The starting design was a 92-residue minibinder that lay against its target, a domain of unknown function (DUF) from Eubacteriales, annotated from an E. rectale gene description. None of the binders was made or assayed, and all structures and binding effects were computed.

Target sequence: MEKAVDFTRLEKNIIEVIQEEQIKLGYRSELIRLYYPITSLNRFFHTDAAEKEMSELLAEFSKKTVQTLGGVEISNKGERFCIAIPPSGVDYVHEHTNGSEFIASFIETIGKHGCTIDELLQQFHRYSDHVHVERTTHGEFDYLVYFEDGVPDDYRYCITDEGCHLIYHRFTPEDYEDFQL

Starting binder sequence: SKRHYSPAFLDRVNNNFAQAEDYMEELREEVPDDPEAQEIIQQILDVVESDDDVISRLSELDRLYRKLRDELAGNPEIAAELDDFIKRLVRV

Co-folded model of the target and the binder:
């Protein structure tokens, strides 16, 4: 008998990806396809499943998340899985999106042609007097920025300065701690 | 250079690369009579499959998406899809 598999981490990941997609591109009630290698799915589930067992786990995941994700469709090409979220699941995320004023301002700012790190940091400082800014010389990004007291949010913003534009990724504190390890 | 990337970051990048691969394979079949577009599509696929540094690959995709959008500007639906891919890269 297999152990009870926790689907919560994958569900949370999918919801966060959809939320950011909607902020980046605008809300659209359309099917979204997300792709996960089997290694990522095994990490989310704490399993060591091969393709057939992973397909079975994802079929169960689809049933368990129908109230949130609307009954996702699963396919795979080898060890790369595709999770297709129907419009009803995308709508659920939209209705439950924490559309905080800061993240909308951040996305608008970083998306402007020629946005500099200084312009982006001004948006953080408009929303808080307690902003941590750290220049890094190692790893995948140039700056770590976050609100020290968790207001307006507790994400860790990792920013790479490519010269003519900025690239970002944000982590929950939990995911950032995993990255540090 | 060998950078240390978090699993969460790699999940996001792998998703972007997989979306690009899937769309480029479809698009290649939709523009069979445009040899310039065919070449750019292949360059995109080559970048997605390369073993170069992840950040360098993302920067090269931005350049190639814009080049492809310019080549296919006569098709507004395709141009809009390519704009979506460009927006995804800026805000990974």
């Amino acid at each position: 008998m297999e152990k009870a598999v926790d689907f919560t981490r994958l569900e949370k990941n999918i919801i966060e990806v959809i939320q950011e997609e909607q902020i980046k591109l605008g809300y659209r009630s359309e099917l979204i396809r997300l792709y996960y290698p089997i290694t990522s799915l095994n990490r989310f589930f704490h399993t060591d499943a091969a393709e057939k067992e992973m397909s079975e786990l994802l079929a169960e995941f689809s049933k368990k998340t129908v109230q949130t994700l609307g009954g996702v469709e699963i396919s795979n090409k080898g060890e790369r899985f595709c999770i297709a979220i129907p419009p009803s699941g995308v709508d659920y995320v939209h209705e439950h999106t924490n559309g905080s004023e800061f993240i909308a301002s951040f996305i608008e700012t970083i998306g402007k042609h020629g946005c500099t790190i200084d312009e982006l940091l001004q948006q953080f400082h408009r929303y808080s007097d307690h902003v941590h800014v750290e220049r890094t010389t190692h790893g995948e990004f140039d700056y770590l920025v976050y609100f020290e007291d968790g207001v307006p949010d507790d994400y860790r913003y990792c920013i790479t300065d490519e010269g003519c534009h900025l690239i970002y990724h944000r982590f929950t504190p939990e995911d950032y701690e995993d990255f540090q390890l | 250079s060998k950078r240390h990337y978090s699993p969460a970051f790699l999940d996001r990048v792998n998703n972007n690369f997989a979306q690009a691969e899937d769309y480029m394979e479809e698009l290649r079949e939709e523009v069979p009579d445009d040899p310039e577009a065919q070449e750019i599509i292949q360059q995109i696929l080559d970048v997605v499959e390369s073993d170069d540094d992840v950040i360098s690959r993302l920067s090269e995709l931005d350049r190639l998406y814009r080049k492809l959008r310019d080549e296919l500007a006569g098709n507004p639906e395709i141009a809009a899809e390519l704009d979506d891919f460009i927006k995804r890269l800026v805000r990974v």

The binder's first helix ran along the target strand bearing Arg33, Leu34 and Tyr35, while its N-terminal loop met target Glu140. Helix 4 rested on target Glu21, Leu25 and Arg28, and the C-terminal loop reached target Tyr168. Each mutant was made from, and compared with, the best design so far, called the template. Substitutions always refer to the binder.

## Mutant 1

In Tyr5Leu+Lys87Arg+Val90Leu, the original tyrosine had rested on target Glu140 and the lysine on target Leu25, while the valine had grazed target Leu166 and Ile167. The combination appeared highly detrimental to predicted binding. No reliable complex emerged, leaving the cause unresolved.

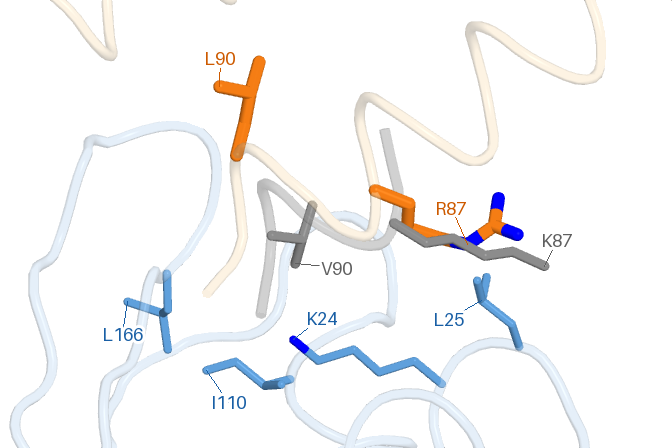
Lys87Arg and Val90Leu near target Lys24, Leu25, Ile110 and Leu166, with old side chains gray, new ones orange and target residues blue. Throughout, dashed lines are the polar contacts of just the one model drawn; the text counts only contacts that most of the models share.

## Mutant 2

Arg3Glu+Glu21Asp+Lys87Leu altered, respectively, a hydrogen bond to the target Gly139 backbone, a salt bridge with target Arg80 and packing against target Leu25. It was likely a major setback, and the binder could not be placed with confidence. Glu3 may have repelled target Glu140, or the shorter Asp21 may have reached its partner poorly.

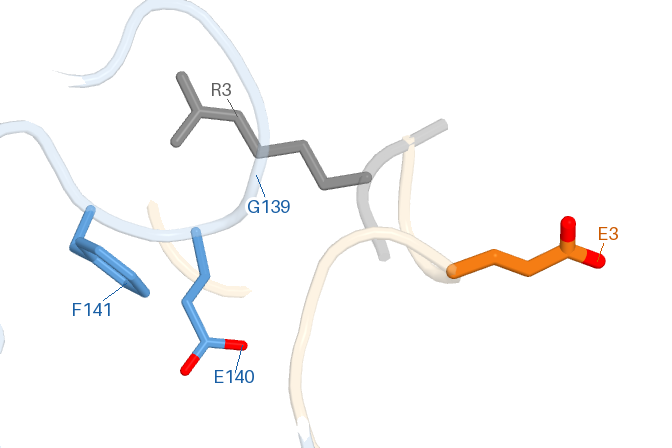
Arg3Glu, overlaid on the template's pose, near target Gly139, Glu140 and Phe141.

## Mutant 3

Asn15Leu+Leu89Phe replaced an asparagine that touched target Leu34 and hydrogen-bonded to the target Tyr35 backbone, plus a leucine without steady target contact. After these substitutions, the binder was predicted to bind far more loosely. Its position was uncertain, but a leucine side chain cannot hydrogen-bond, which suggested a lost anchor on the strand.

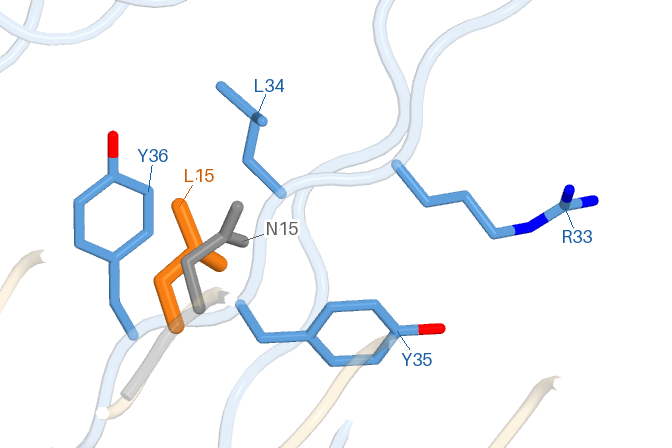
Asn15Leu, overlaid on the template's pose, beside target Arg33, Leu34, Tyr35 and Tyr36.

## Mutant 4

Asn15Asp+Asp84Ala+Lys87Arg changed the same asparagine and two residues lying against target Leu25, of which Asp84 also paired with target Arg28. For this variant, predicted affinity declined steeply, and no dependable pose was found. Alanine could not keep the salt bridge, and aspartate lacked asparagine's side-chain hydrogen-bond donor; either might have mattered.

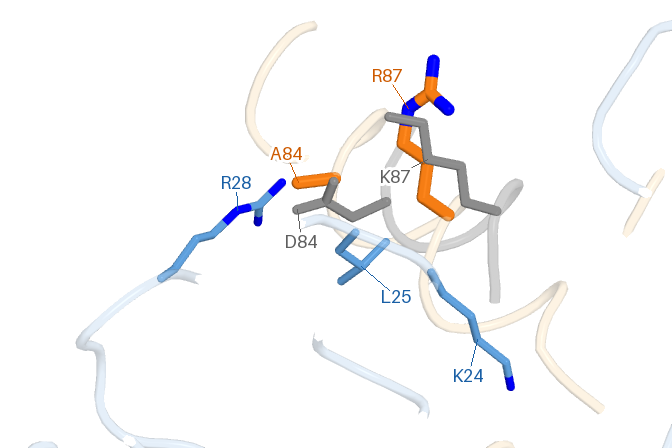
Lys87Arg and Asp84Ala, overlaid on the template's pose, near target Lys24, Leu25 and Arg28.

## Mutant 5

In Ser6Gly+Asp22Asn+Val92Ala, the serine had contacted target Glu140, Phe171 and Phe179, the aspartate had hydrogen-bonded to target Tyr35, and the valine had only brushed the target. The set appeared strongly detrimental to modelled binding. No trustworthy interface remained to inspect, although glycine may have loosened the N-terminal loop.

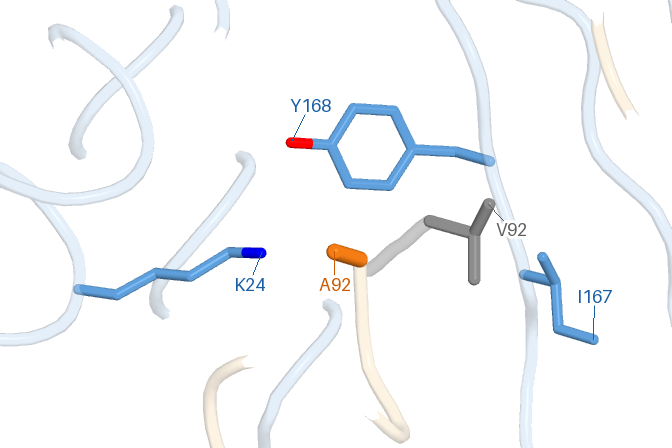
Val92Ala beside target Lys24, Ile167 and Tyr168.

## Mutant 6

Ala18Gly+Arg66Tyr+Arg91Phe replaced an alanine resting on target Tyr35 and Arg80, along with two arginines. Binder Arg66 had no steady target partner, whereas Arg91 hydrogen-bonded with target Lys24 and Ile107 and lay against target Ile110 and Tyr168. The combination was likely an improvement and became the template.

Phe91 packed against target Lys24 and Tyr168, Gly18 kept only faint contact, and Tyr66 grazed target His113. Binder Ser6 lost its contact with target Phe171. Aromatic packing may have outweighed the lost hydrogen bonds, but no substitution was isolated.

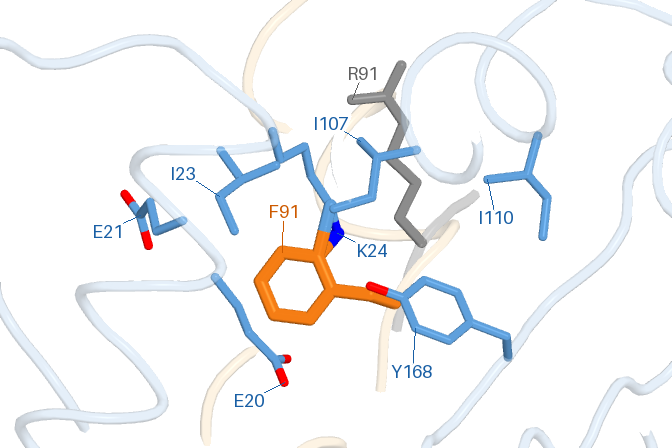
Arg91Phe among target residues including Lys24, Ile107, Ile110 and Tyr168.

## Mutant 7

In Arg3Gln+Asp62Glu+Leu89Ile, the aspartate had leaned on target His165, while the arginine and leucine had skimmed the target's Glu140 loop and Ile167, respectively. After the change, the binder was expected to bind much more loosely.

Glu62 hydrogen-bonded to target His165, Gln3 merely brushed target Leu181, and Ile89 had no steady contact. Binder Arg88 came close to target Arg28, so repulsion between like charges may have contributed.

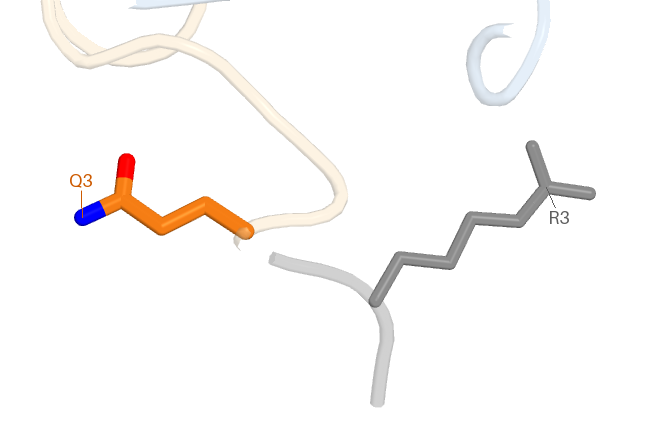
Arg3Gln, with the template overlaid on the new pose and no target residue near enough to draw.

## Mutant 8

Phe9Tyr+Asp11Lys+Leu58Tyr changed the phenylalanine against target His169, the aspartate bonded to target Ser40 and Arg43, and the leucine against target Ile167. Computed affinity for this variant fell sharply, with no credible binding pose. A lysine facing target Arg43 plausibly turned attraction into repulsion.

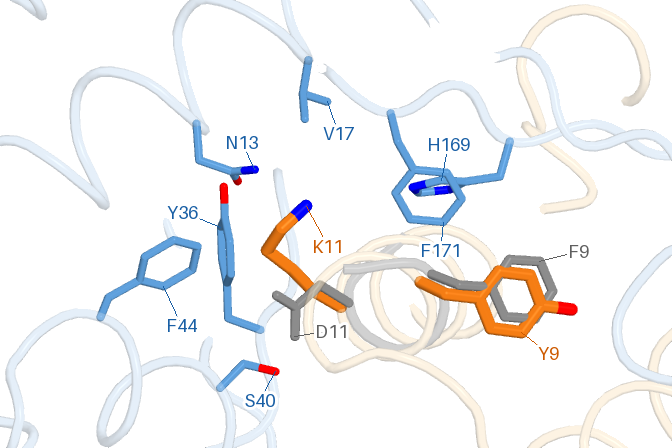
Asp11Lys and Phe9Tyr near target residues including Ser40, Phe44, His169 and Phe171.

## Mutant 9

In Ala8Leu+Arg88Tyr+Val92Gln, the alanine had grazed target His169 and Phe171, the arginine had formed a salt bridge with target Glu21, and the valine had rested on target Ile167. The trio appeared very detrimental to predicted binding. The complex was too uncertain to interpret, but a lost charge pair and crowding by Leu8 were possible causes.

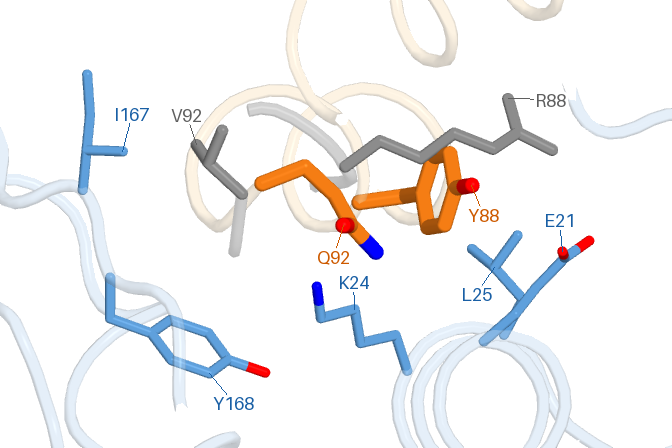
Arg88Tyr and Val92Gln near target Glu21, Lys24, Leu25, Ile167 and Tyr168.

## Mutant 10

Ala8Ser+Asn14Phe replaced the same alanine and an asparagine lying on target Pro37. The pair was predicted to be an improvement and was carried forward.

Ser8 hydrogen-bonded to target His169, and Phe14 retained the proline contact. Binder Ser6 regained target Phe171, and binder Phe91 reached target Ile167. Both the small hydroxyl beside histidine and the aromatic ring against proline could have helped.

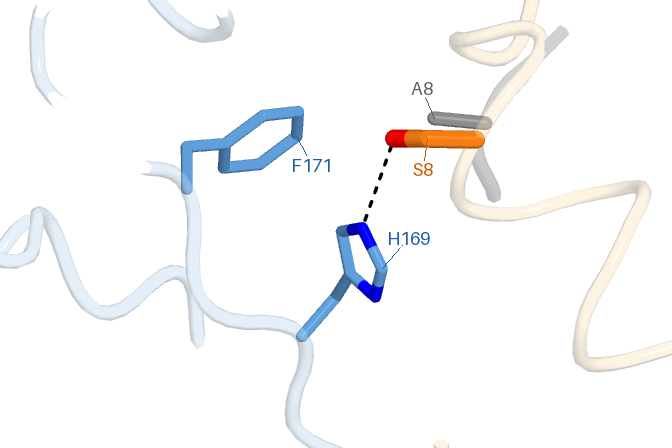
Ala8Ser beside target His169 and Phe171.

## Mutant 11

In Ile55Tyr+Lys87Asp+Val92Tyr, the isoleucine had packed against target Glu162 and Ile167, the lysine had touched target Leu25, and the valine backbone had hydrogen-bonded to target His169. After these substitutions, far looser binding was predicted.

Tyr55 made no steady contact, Asp87 stayed on target Leu25, and Tyr92 met target Lys24. Binder Tyr5, Ser6 and Ser8 also lost contacts, suggesting that the bulky tyrosines disturbed the wider fit.

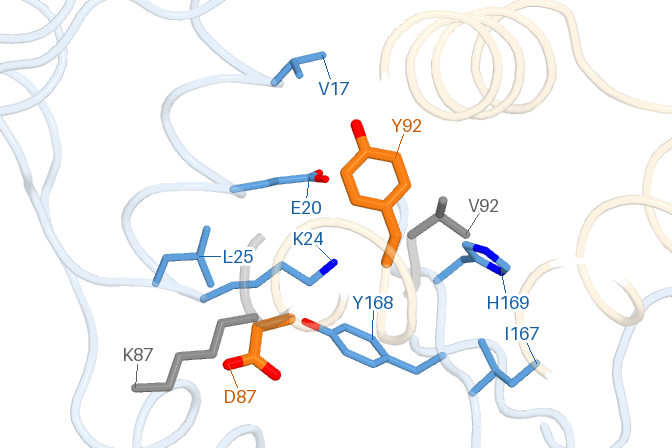
Val92Tyr and Lys87Asp near target residues including Lys24, Leu25, Ile167 and His169.

## Mutant 12

Val13Ala+Ser56Arg+Ser59Ile changed two residues without steady target contacts and Ser59, which had hydrogen-bonded to target Glu162. For this variant, predicted affinity improved, and it became the template.

Ile59 lay against target Glu162 and His165, and binder Phe9 gained contact with target Glu140. Broader packing may have been worth more than the serine's hydrogen bond. Ala13 and Arg56 still lacked target partners, although indirect effects remained possible.

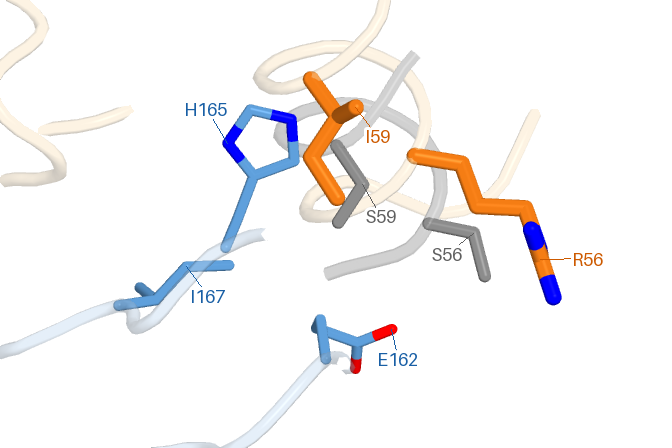
Ser59Ile and Ser56Arg with target Glu162, His165 and Ile167.

## Mutant 13

In Ser6Leu+Arg12Leu+Glu21Lys, the serine had hydrogen-bonded to target Glu140, the arginine had touched target Val17 and paired with target Glu20, and the glutamate had paired with target Lys77 and Arg80. The combination appeared severely detrimental to computed binding. No reliable placement emerged, perhaps because the leucines removed polar anchors while Lys21 faced a positive patch.

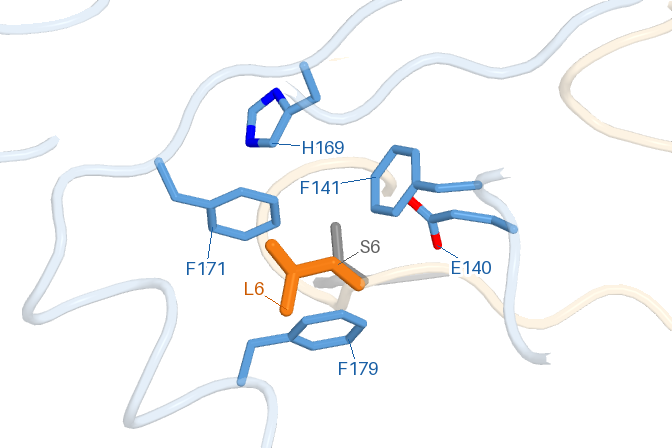
Ser6Leu, overlaid on the template's pose, near target Glu140, Phe141, His169, Phe171 and Phe179.

## Mutant 14

Gly18Ile+Lys87Glu+Phe91Trp replaced the glycine skimming target Tyr35 and Arg80, the lysine on target Leu25, and the phenylalanine that touched target His165 and Ile167 and shared a backbone hydrogen bond with target Tyr168. This was likely a large setback.

Ile18 and Glu87 packed against their predecessors' partners and Trp91 against target Tyr168, but the pose shifted. Binder Tyr5, Ser6 and Phe9 lost contacts with target Glu140, and binder Arg88 approached target Arg28. Added bulk may have displaced the binder.

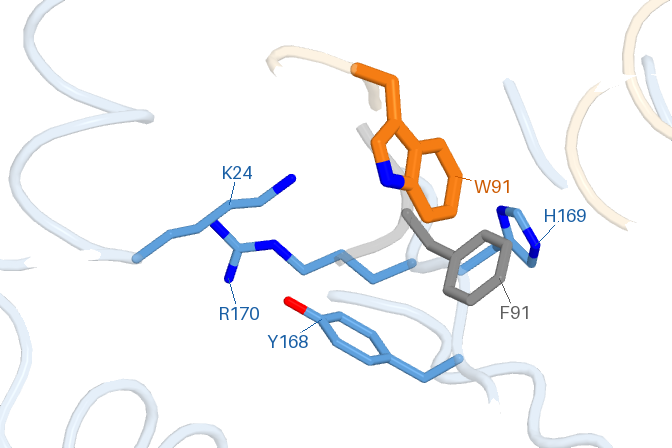
Phe91Trp near target Lys24, Tyr168, His169 and Arg170, with the template overlaid on the new pose.

## Mutant 15

Phe9Tyr+Arg12His changed the ring lying against target Glu140, Ile167 and His169, and the arginine engaging target Val17 and Glu20. After this pair, the binder was predicted to bind much more loosely.

In a shifted pose, Tyr9 met target His169 and Phe171, His12 only grazed target Val17, and binder Ser6 and Ser8 lost hydrogen bonds. The missing salt bridge was a plausible cause, although the added hydroxyl, also present in mutant 8, could have contributed.

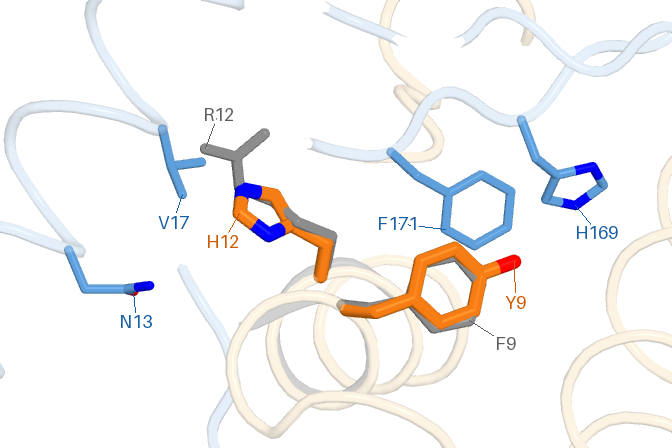
Phe9Tyr and Arg12His near target Asn13, Val17, His169 and Phe171, with the template overlaid on the new pose.

## Best design and target preferences

The best design was mutant 12, which carried Ala8Ser+Val13Ala+Asn14Phe+Ala18Gly+Ser56Arg+Ser59Ile+Arg66Tyr+Arg91Phe. It had a confidently modelled interface and was predicted to bind far better than the starting design.

Final binder sequence: SKRHYSPSFLDRAFNNFGQAEDYMEELREEVPDDPEAQEIIQQILDVVESDDDVIRRLIELDRLYYKLRDELAGNPEIAAELDDFIKRLVFV

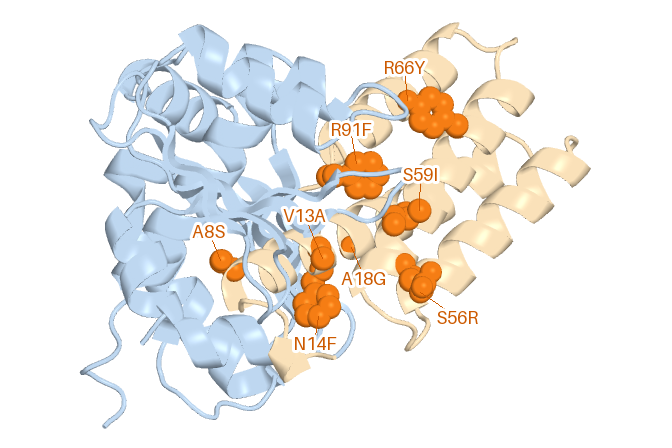
The final complex, with the target pale blue, the binder pale orange and side chains differing from the start shown as orange spheres.

Because substitutions always came in groups, preferences at single positions were inferred. The predictions favored keeping complementary charges: binder Asp11, Arg12, Glu21, Asp84 and Arg88 opposite target Arg43, Glu20, Lys77/Arg80, Arg28 and Glu21, respectively. They also favored small hydroxyl side chains at binder positions 6 and 8, facing target Glu140 and His169, and an amide at position 15 along the target strand, which the unvaried binder Gln19 also held.

Around target Glu162, His165, Ile167 and His169, the favored binder residues were the hydrophobic Phe9, Ile55, Ile59 and Phe91, with Phe14 resting separately on target Pro37. The predictions argued against removing or reversing the paired charges, replacing polar anchors with leucine, and adding bulk at binder positions 9, 18, 55 or 92.